The starting design is an 87-residue minibinder directed at an archaeal DUF211 domain-containing protein. All structures and changes in binding described here are predicted by computation, and none has been measured.

Target sequence: MAKGLIRIVLDILKPHEPTLPYFAKFLSEVNGVEGVNITLMEIDKETENIKVTMQGNDLNFEEISNAIEQYGGSIHSVDEVVAGKTMVEEVTTPQD

Starting binder sequence: DELARRLLLRLQRKIILFIFNRLDRFLEERFDDWFLVIKRDPERNRLEVFVQFRDGGKEKNIQITIDFEIDEDGSSVIFRISIFVIQ

Here is the predicted structure of the unmutated complex.
């Protein structure tokens, strides 16, 4: 049963370290997170721009934001927020 | 122009979080089945809010669109809210 904030898509600017696999692993450890997808959008000399999709149950945006900032990331935009409460599983993702 | 775009992104982020916090609480308190999607459309400078819920066995759908414009002087952000009941 999905509840609360279940999906968020973020545009993030971060330094090259930590690398994307470690960044994804750190984000996946945040309470309620069940999946993390990261797409590299652009890479520059000092930084990279990434799109991060996080999915789970009862996600906490403040915890996610704090984790991102702890590892040097900066949230540039919030591109999608999905929340819900349902007993019907097919309705929980408009993906999509 | 670059400054105005960054301010617009910040404004949109704050509005998304505000809408989420208010609608999540409202829907959770009143309905057993509901679904909320908020999307940012950068090409149109638009936020789209989709609300679906079941009330008395009937599915109801609401779409809210917020369009953003930076005025010609670049000094302020103008926005328009449109609400559509799809039922």
């Amino acid at each position: 049963m999905a509840k609360g904030l279940i999906r968020i898509v973020l545009d993030i600017l971060k330094p090259h370290e930590p690398t994307l696999p470690y960044f994804a692993k750190f984000l996946s450890e945040v309470n309620g997170v069940e999946g993390v997808n990261i797409t590299l959008m652009e890479i520059d000399k000092e930084t990279e721009n990434i799109k991060v999709t996080m999915q789970g149950n009862d996600l906490n945006f403040e915890e996610i934001s704090n984790a991102i900032e702890q590892y040097g990331g900066s949230i540039h935009s919030v591109d999608e927020v999905v929340a819900g409460k349902t007993m019907v599983e097919e309705v929980t993702t408009p993906q999509d | 122009d670059e400054l105005a775009r960054r301010l617009l992104l910040r404004l949109q982020r704050k509005i998304i979080l505000f809408i989420f916090n208010r609608l999540d609480r409202f829907l959770e308190e009143r309905f057993d089945d509901w679904f909320l999607v908020i999307k940012r459309d950068p090409e149109r400078n638009r936020l789209e809010v989709f609300v679906q819920f079941r009330d008395g066995g009937k599915e109801k759908n609401i779409q809210i669109t917020i369009d953003f414009e930076i005025d010609e002087d670049g000094s302020s952000v103008i926005f328009r809210i449109s609400i559509f009941v799809i039922q």

The binder's first strand runs antiparallel to a target strand, with binder W34, L36, I38 and R40 forming backbone hydrogen bonds to target K85, A83, V81 and D79, respectively. Alongside it, the binder's first helix sets I16, L17 and F20 against a nonpolar surface made of target L5, F61, V78, V81 and A83. Salt bridges join binder R40 to target D79, and binder E28 and D32 to target K85. All substitutions are made in the binder.

## Trial 1: W34D + Q52Y

With W34D + Q52Y, computed binding falls far below that of the starting design, which remains the running best. W34, in the first strand, had covered target A83, G84 and K85, while Q52, in the second, had no lasting contact. The variant cannot be placed reliably on the target. Trading a broad ring for a small charged group is a plausible cause, although the tyrosine may contribute.

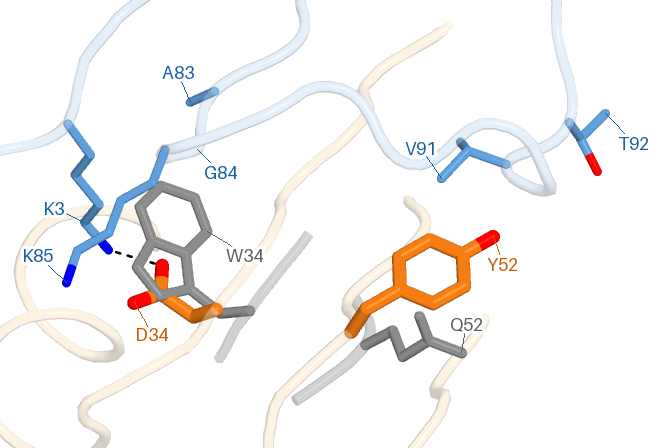
W34D + Q52Y near target A83, G84 and K85, with old side chains in gray, new ones in orange and target residues in blue. Dashes in these pictures mark polar contacts in a single prediction; the text follows the consensus of the predictions, so the two can differ.

## Trial 2: I16Q + I38A

I16Q + I38A is predicted to bind much worse than the running best and is dropped. The two isoleucines had met target V81 from the helix and the strand, with I16 also reaching V78. No dependable binding mode emerges, perhaps because a polar glutamine and a short alanine cover these valines poorly.

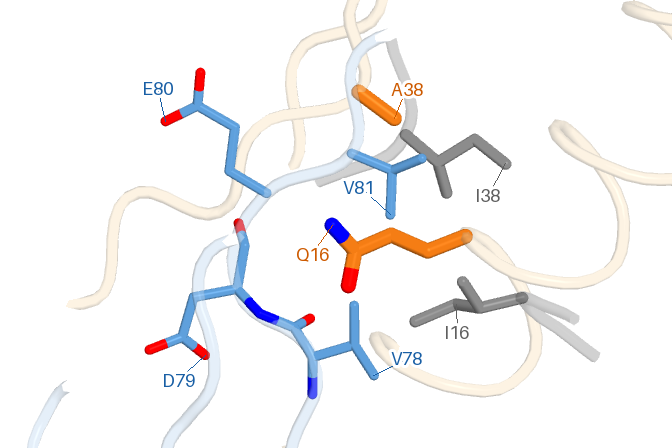
I16Q + I38A beside target V78 and V81.

## Trial 3: L17M

L17M leaves computed binding essentially unchanged, so the running best stands. Methionine rests against target F61 as leucine did, suggesting that either nonpolar chain suits this helical position. Binder R13, F31 and D32 lose polar contacts with target I75 and K85 at no evident net cost.

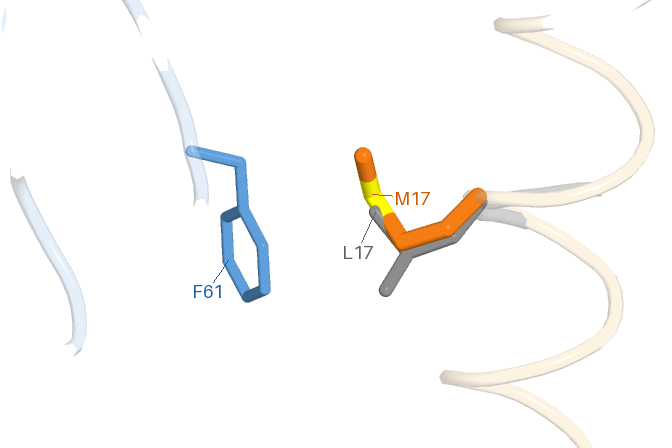
L17M next to target F61.

## Trial 4: L36V

L36V performs about as well as the running best in silico and is not adopted. The shorter valine gives up leucine's side-chain contact with target A83 but keeps the backbone hydrogen bond, which appears to be the more important role of this strand residue.

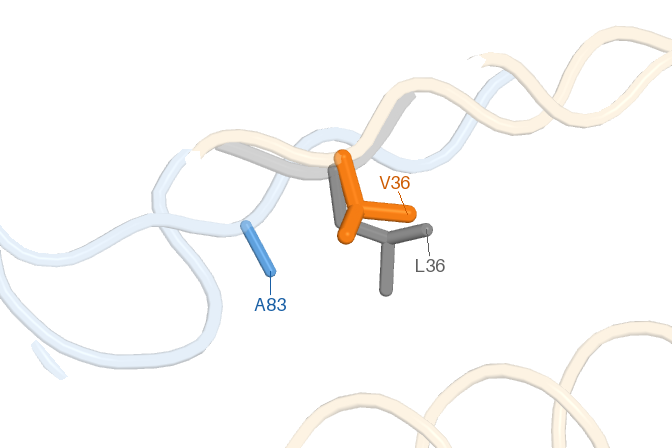
L36V opposite target A83.

## Trial 5: I16V + E28R + I38V

The modelled interaction gets weaker with I16V + E28R + I38V, and the running best is retained. Both valines fall short of side-chain contact with target V81, although V16 still touches V78 and V38 keeps its backbone bond. In the helix, arginine loses the salt bridge that E28 made with target K85. Either reduced nonpolar contact or the charge reversal could account for the decline.

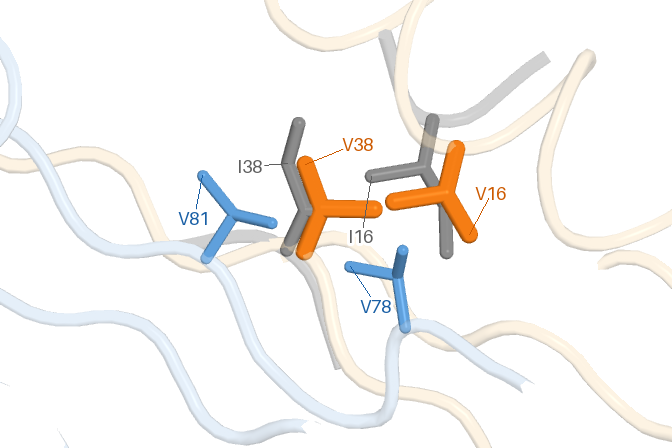
I16V + I38V with target V78 and V81.

## Trial 6: W34L + K39Y

W34L + K39Y underperforms the running best in silico and is set aside. In the paired strand, W34 had spanned target A83 to K85, and K39 had lain against target E80. The variant's placement is too uncertain to reveal new contacts, so the loss of the ring cannot be separated from the loss of a positive charge near the glutamate.

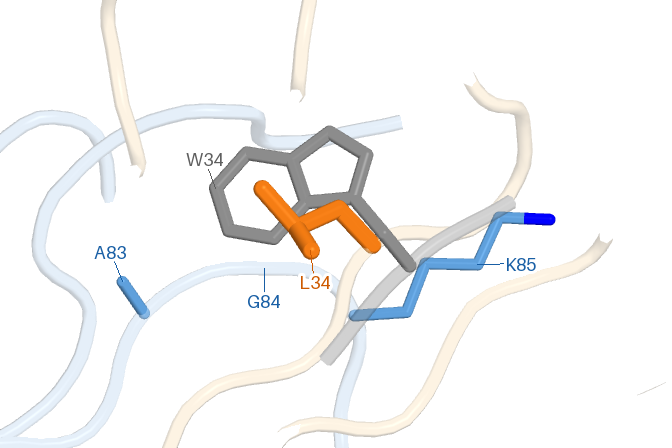
W34L near target A83, G84 and K85.

## Trial 7: D24S

Computed binding goes up sharply with D24S, which becomes the running best. Aspartate at this helical position only grazed target G4, whereas serine sits against target K3 and hydrogen-bonds to its backbone. Binder F20, R25 and E28 gain contacts with target A2, M1 and K3, respectively, while several contacts with K85 lapse. A small, neutral hydroxyl side chain probably lets the target's N-terminus settle against the helix.

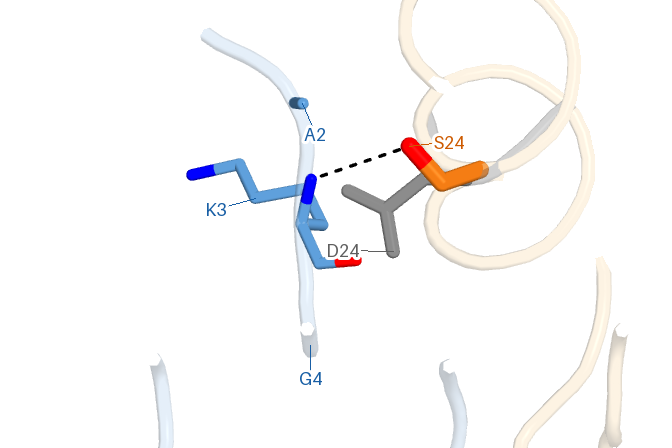
D24S beside target A2, K3 and G4.

## Trial 8: F20R

The modelled interface deteriorates severely with F20R, and the D24S design remains the running best. Arginine still reaches target L5 and V81 but loses phenylalanine's contacts with A2 and A83. Binder S24 also loses its hold on target K3. A charged group is probably costly in this nonpolar patch and may unsettle the neighboring N-terminus.

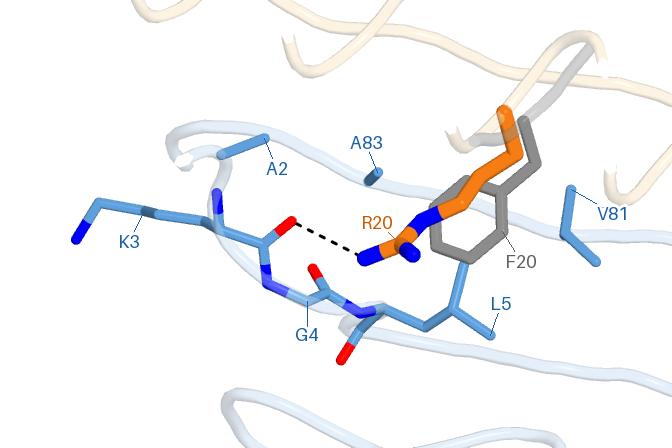
F20R among target A2, L5, V81 and A83.

## Trial 9: S24E + W34I

S24E + W34I underperforms the running best in silico by a wide margin and is discarded. Binder S24 and W34 had both touched target K3, and the variant finds no well-defined position. Glutamate may be too long or too charged to replace the serine, and isoleucine lacks tryptophan's broad face.

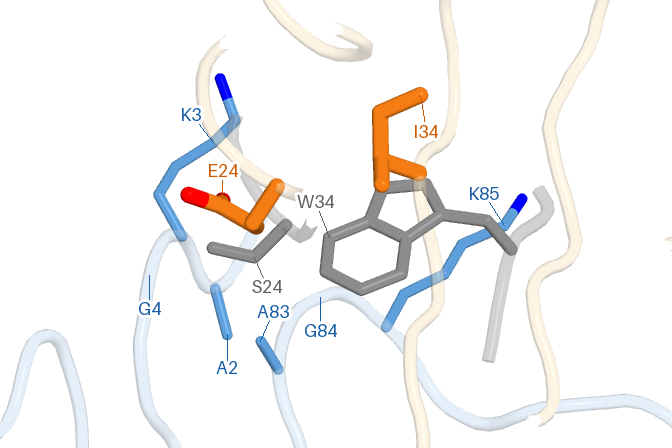
S24E + W34I around target K3, A83 and G84.

## Trial 10: W34N + R40L

W34N + R40L is predicted to bind far worse, leaving the running best unchanged. The substitutions lie at opposite ends of the paired strand, where W34 had covered target K3, A83 and G84, and R40 had touched target S77 and formed a salt bridge with D79. No reliable complex is obtained. Asparagine is much smaller than tryptophan and leucine cannot pair with a charge, so both ends may suffer.

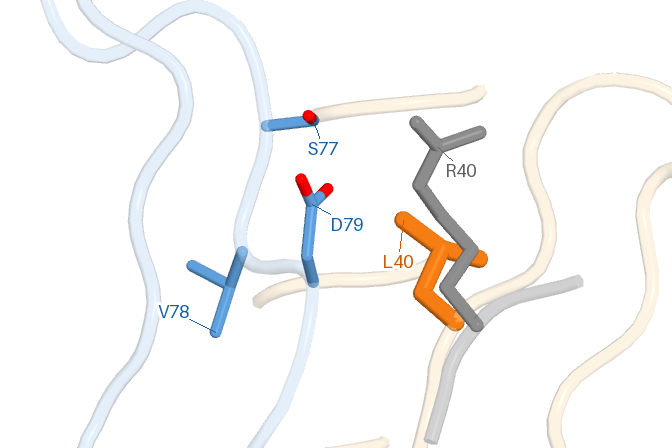
R40L beside target S77 and D79.

## Trial 11: S24F

Computed binding goes down with S24F, so the running best keeps its serine. The ring contacts target G4 and A83 but gives up the hydrogen bond to K3, and the helix loses its contacts with target M1, A2 and K3. Binder D32 and W34 regain contacts with target K85, apparently too little to compensate. Bulk here seems to displace the N-terminus.

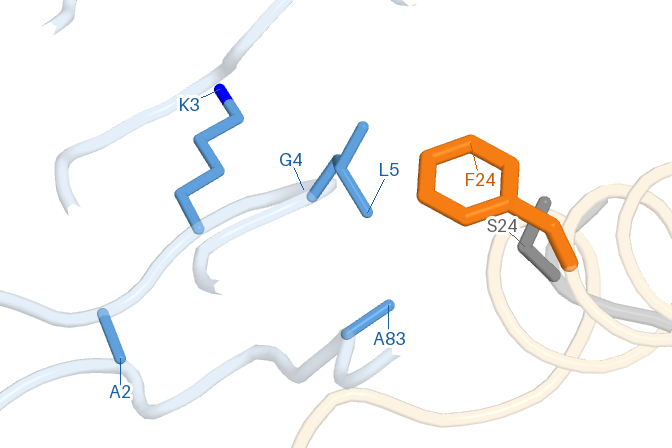
S24F near target K3, G4 and A83.

## Trial 12: R13N + D32K

R13N + D32K outperforms the running best in silico and takes its place. In the helix, arginine had hydrogen-bonded to the backbone of target I75, whereas asparagine bonds to the backbones of H76 and V78 and touches S77. Binder L9 now also meets target H76 and S77. In the loop, K32 only brushes target K85, losing the backbone bond that D32 made. The short amide's fit to the target backbone is the likelier benefit, though neither substitution is tested alone.

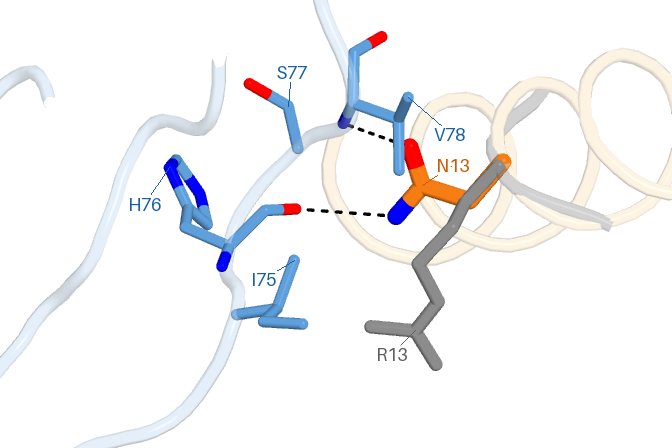
R13N alongside target I75, H76, S77 and V78.

## Trial 13: W34F + F53I + R54Q

W34F + F53I + R54Q is predicted to bind worse than the running best and is not kept. Phenylalanine preserves the backbone bond to target K85 and the contacts with A83 and G84, but no longer reaches K3, and binder S24 loses its close fit against K3 too. In the second strand, position 53 stays marginal to target M87, while Q54 makes fuller contact with it. Weaker support for K3 may outweigh the contacts gained.

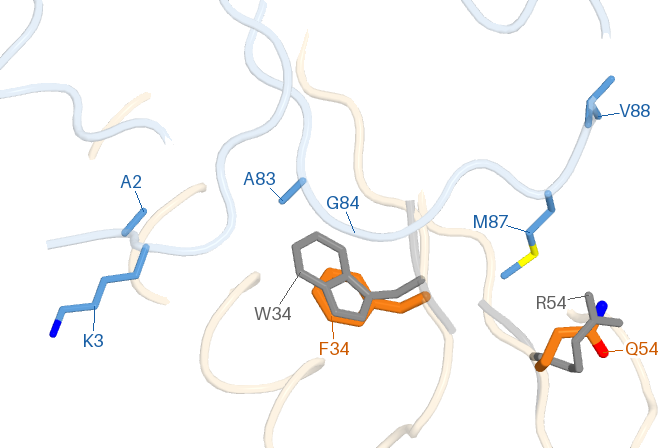
W34F + R54Q with target K3, A83, G84 and M87.

## Trial 14: E28R + R40V

The modelled interaction gets much weaker with E28R + R40V, and the running best is unchanged. Position 28 makes no persistent contact before or after. V40 keeps the backbone bond to target D79 but loses the salt bridge and a hydrogen bond to S77. Binder R44 takes up both, yet S24 and W34 loosen from target K3. R44 may be an incomplete replacement, or the charge reversal at 28 may act indirectly.

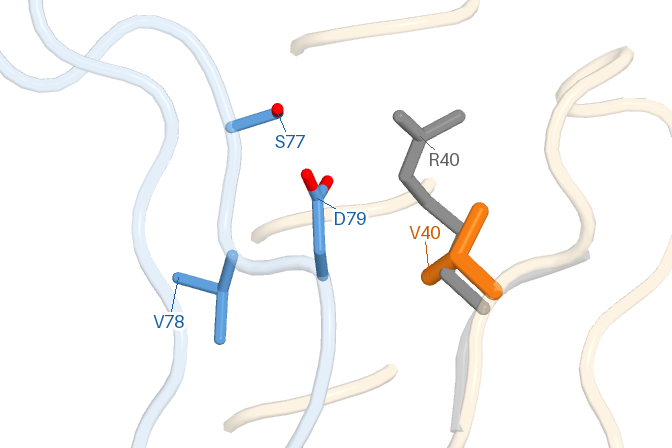
R40V next to target S77 and D79.

## Trial 15: F20Q + W34Q

F20Q + W34Q brings a steep drop in computed binding and is rejected. Q20 retains target L5 and V81 but loses A83. Q34 keeps only its backbone bond to target K85, surrendering the contacts with K3, A83 and G84. Flexible polar amides appear to be poor replacements for the rings that covered this surface.

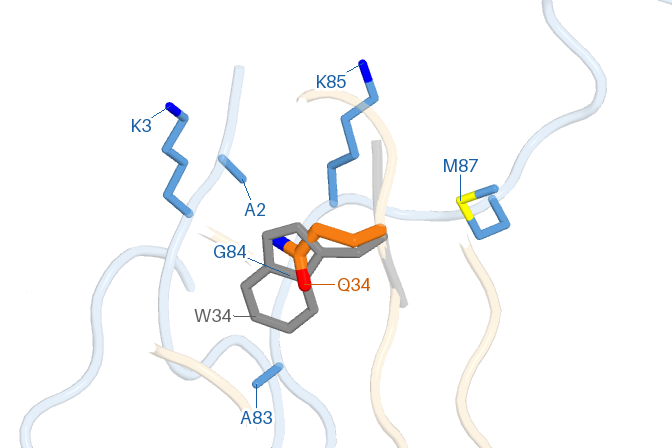
W34Q near target K3, A83, G84 and K85.

## Trial 16: L9I + F20L

The modelled interface improves with L9I + F20L, making this variant the running best. I9 touches target H76 and S77 as leucine did. L20 keeps target L5 and V81 and exchanges A83 for A2, while binder I16 regains target V81, and binder E28 and W34 regain K85. Position 20 thus seems to need a nonpolar side chain but not necessarily a ring, although the gain cannot be assigned to it alone.

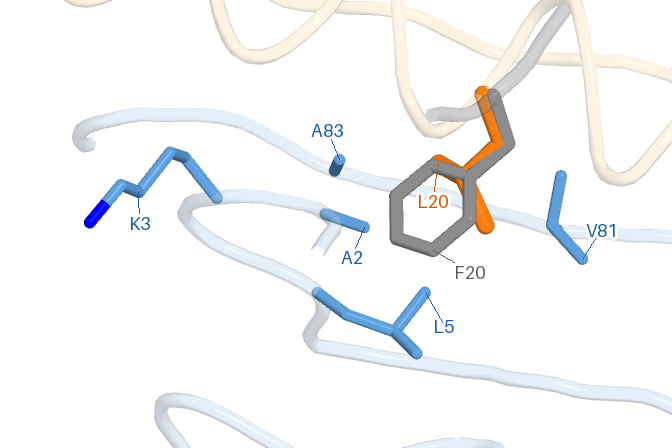
F20L among target A2, L5, V81 and A83.

## Trial 17: Q63L + I83T + V85N

Q63L + I83T + V85N is predicted to bind better than the running best and is carried forward. In the binder's third strand, leucine meets target P94, where glutamine had no stable contact. Binder positions 83 and 85, in the fourth strand, stay clear of the target before and after. The new nonpolar contact may help, but the contacts do not reveal what the other two substitutions contribute.

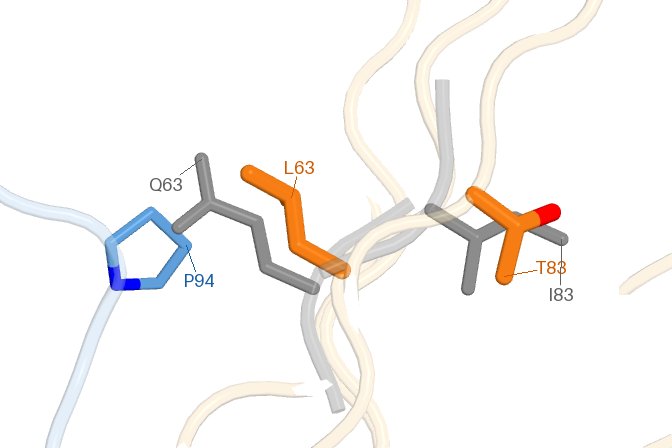
Q63L + I83T, with target P94 shown.

## The final design and the target's preferences

The best design overall carries L9I + R13N + F20L + D24S + D32K + Q63L + I83T + V85N. Its interface is modelled with confidence, and it is predicted to bind far better than the starting design.

Final binder sequence: DELARRLLIRLQNKIILFILNRLSRFLEERFKDWFLVIKRDPERNRLEVFVQFRDGGKEKNILITIDFEIDEDGSSVIFRISTFNIQ

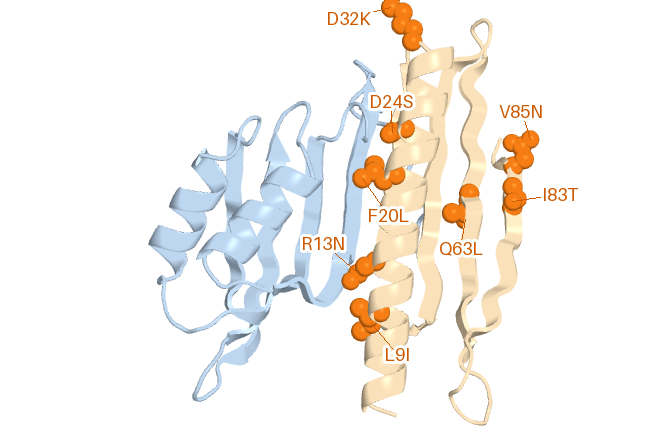
The final complex, with the target in pale blue, the binder in pale orange and side chains that differ from the start as orange spheres.

The predictions favor a binder strand paired with target D79 to K85, with tryptophan at binder position 34 to cover target K3 and A83 to K85, and arginine at 40 to meet target S77 and D79. They also favor isoleucines at binder 16 and 38 over target V78 and V81. Support for these four positions comes only from combined substitutions. Binder 17 tolerates leucine or methionine, and 36 leucine or valine.

On the binder helix, the clearest preferences are serine at 24, bonding to the backbone of target K3, and a nonpolar residue at 20, against target L5 and V81. Asparagine at binder 13, facing the backbone of target H76 and V78, and leucine at 63, against target P94, accompany further predicted gains. The models argue against acidic or bulky residues at 24, charged or polar ones at 20, smaller side chains at 34, thinner cover over target V81, and removal of the positive charge at 40.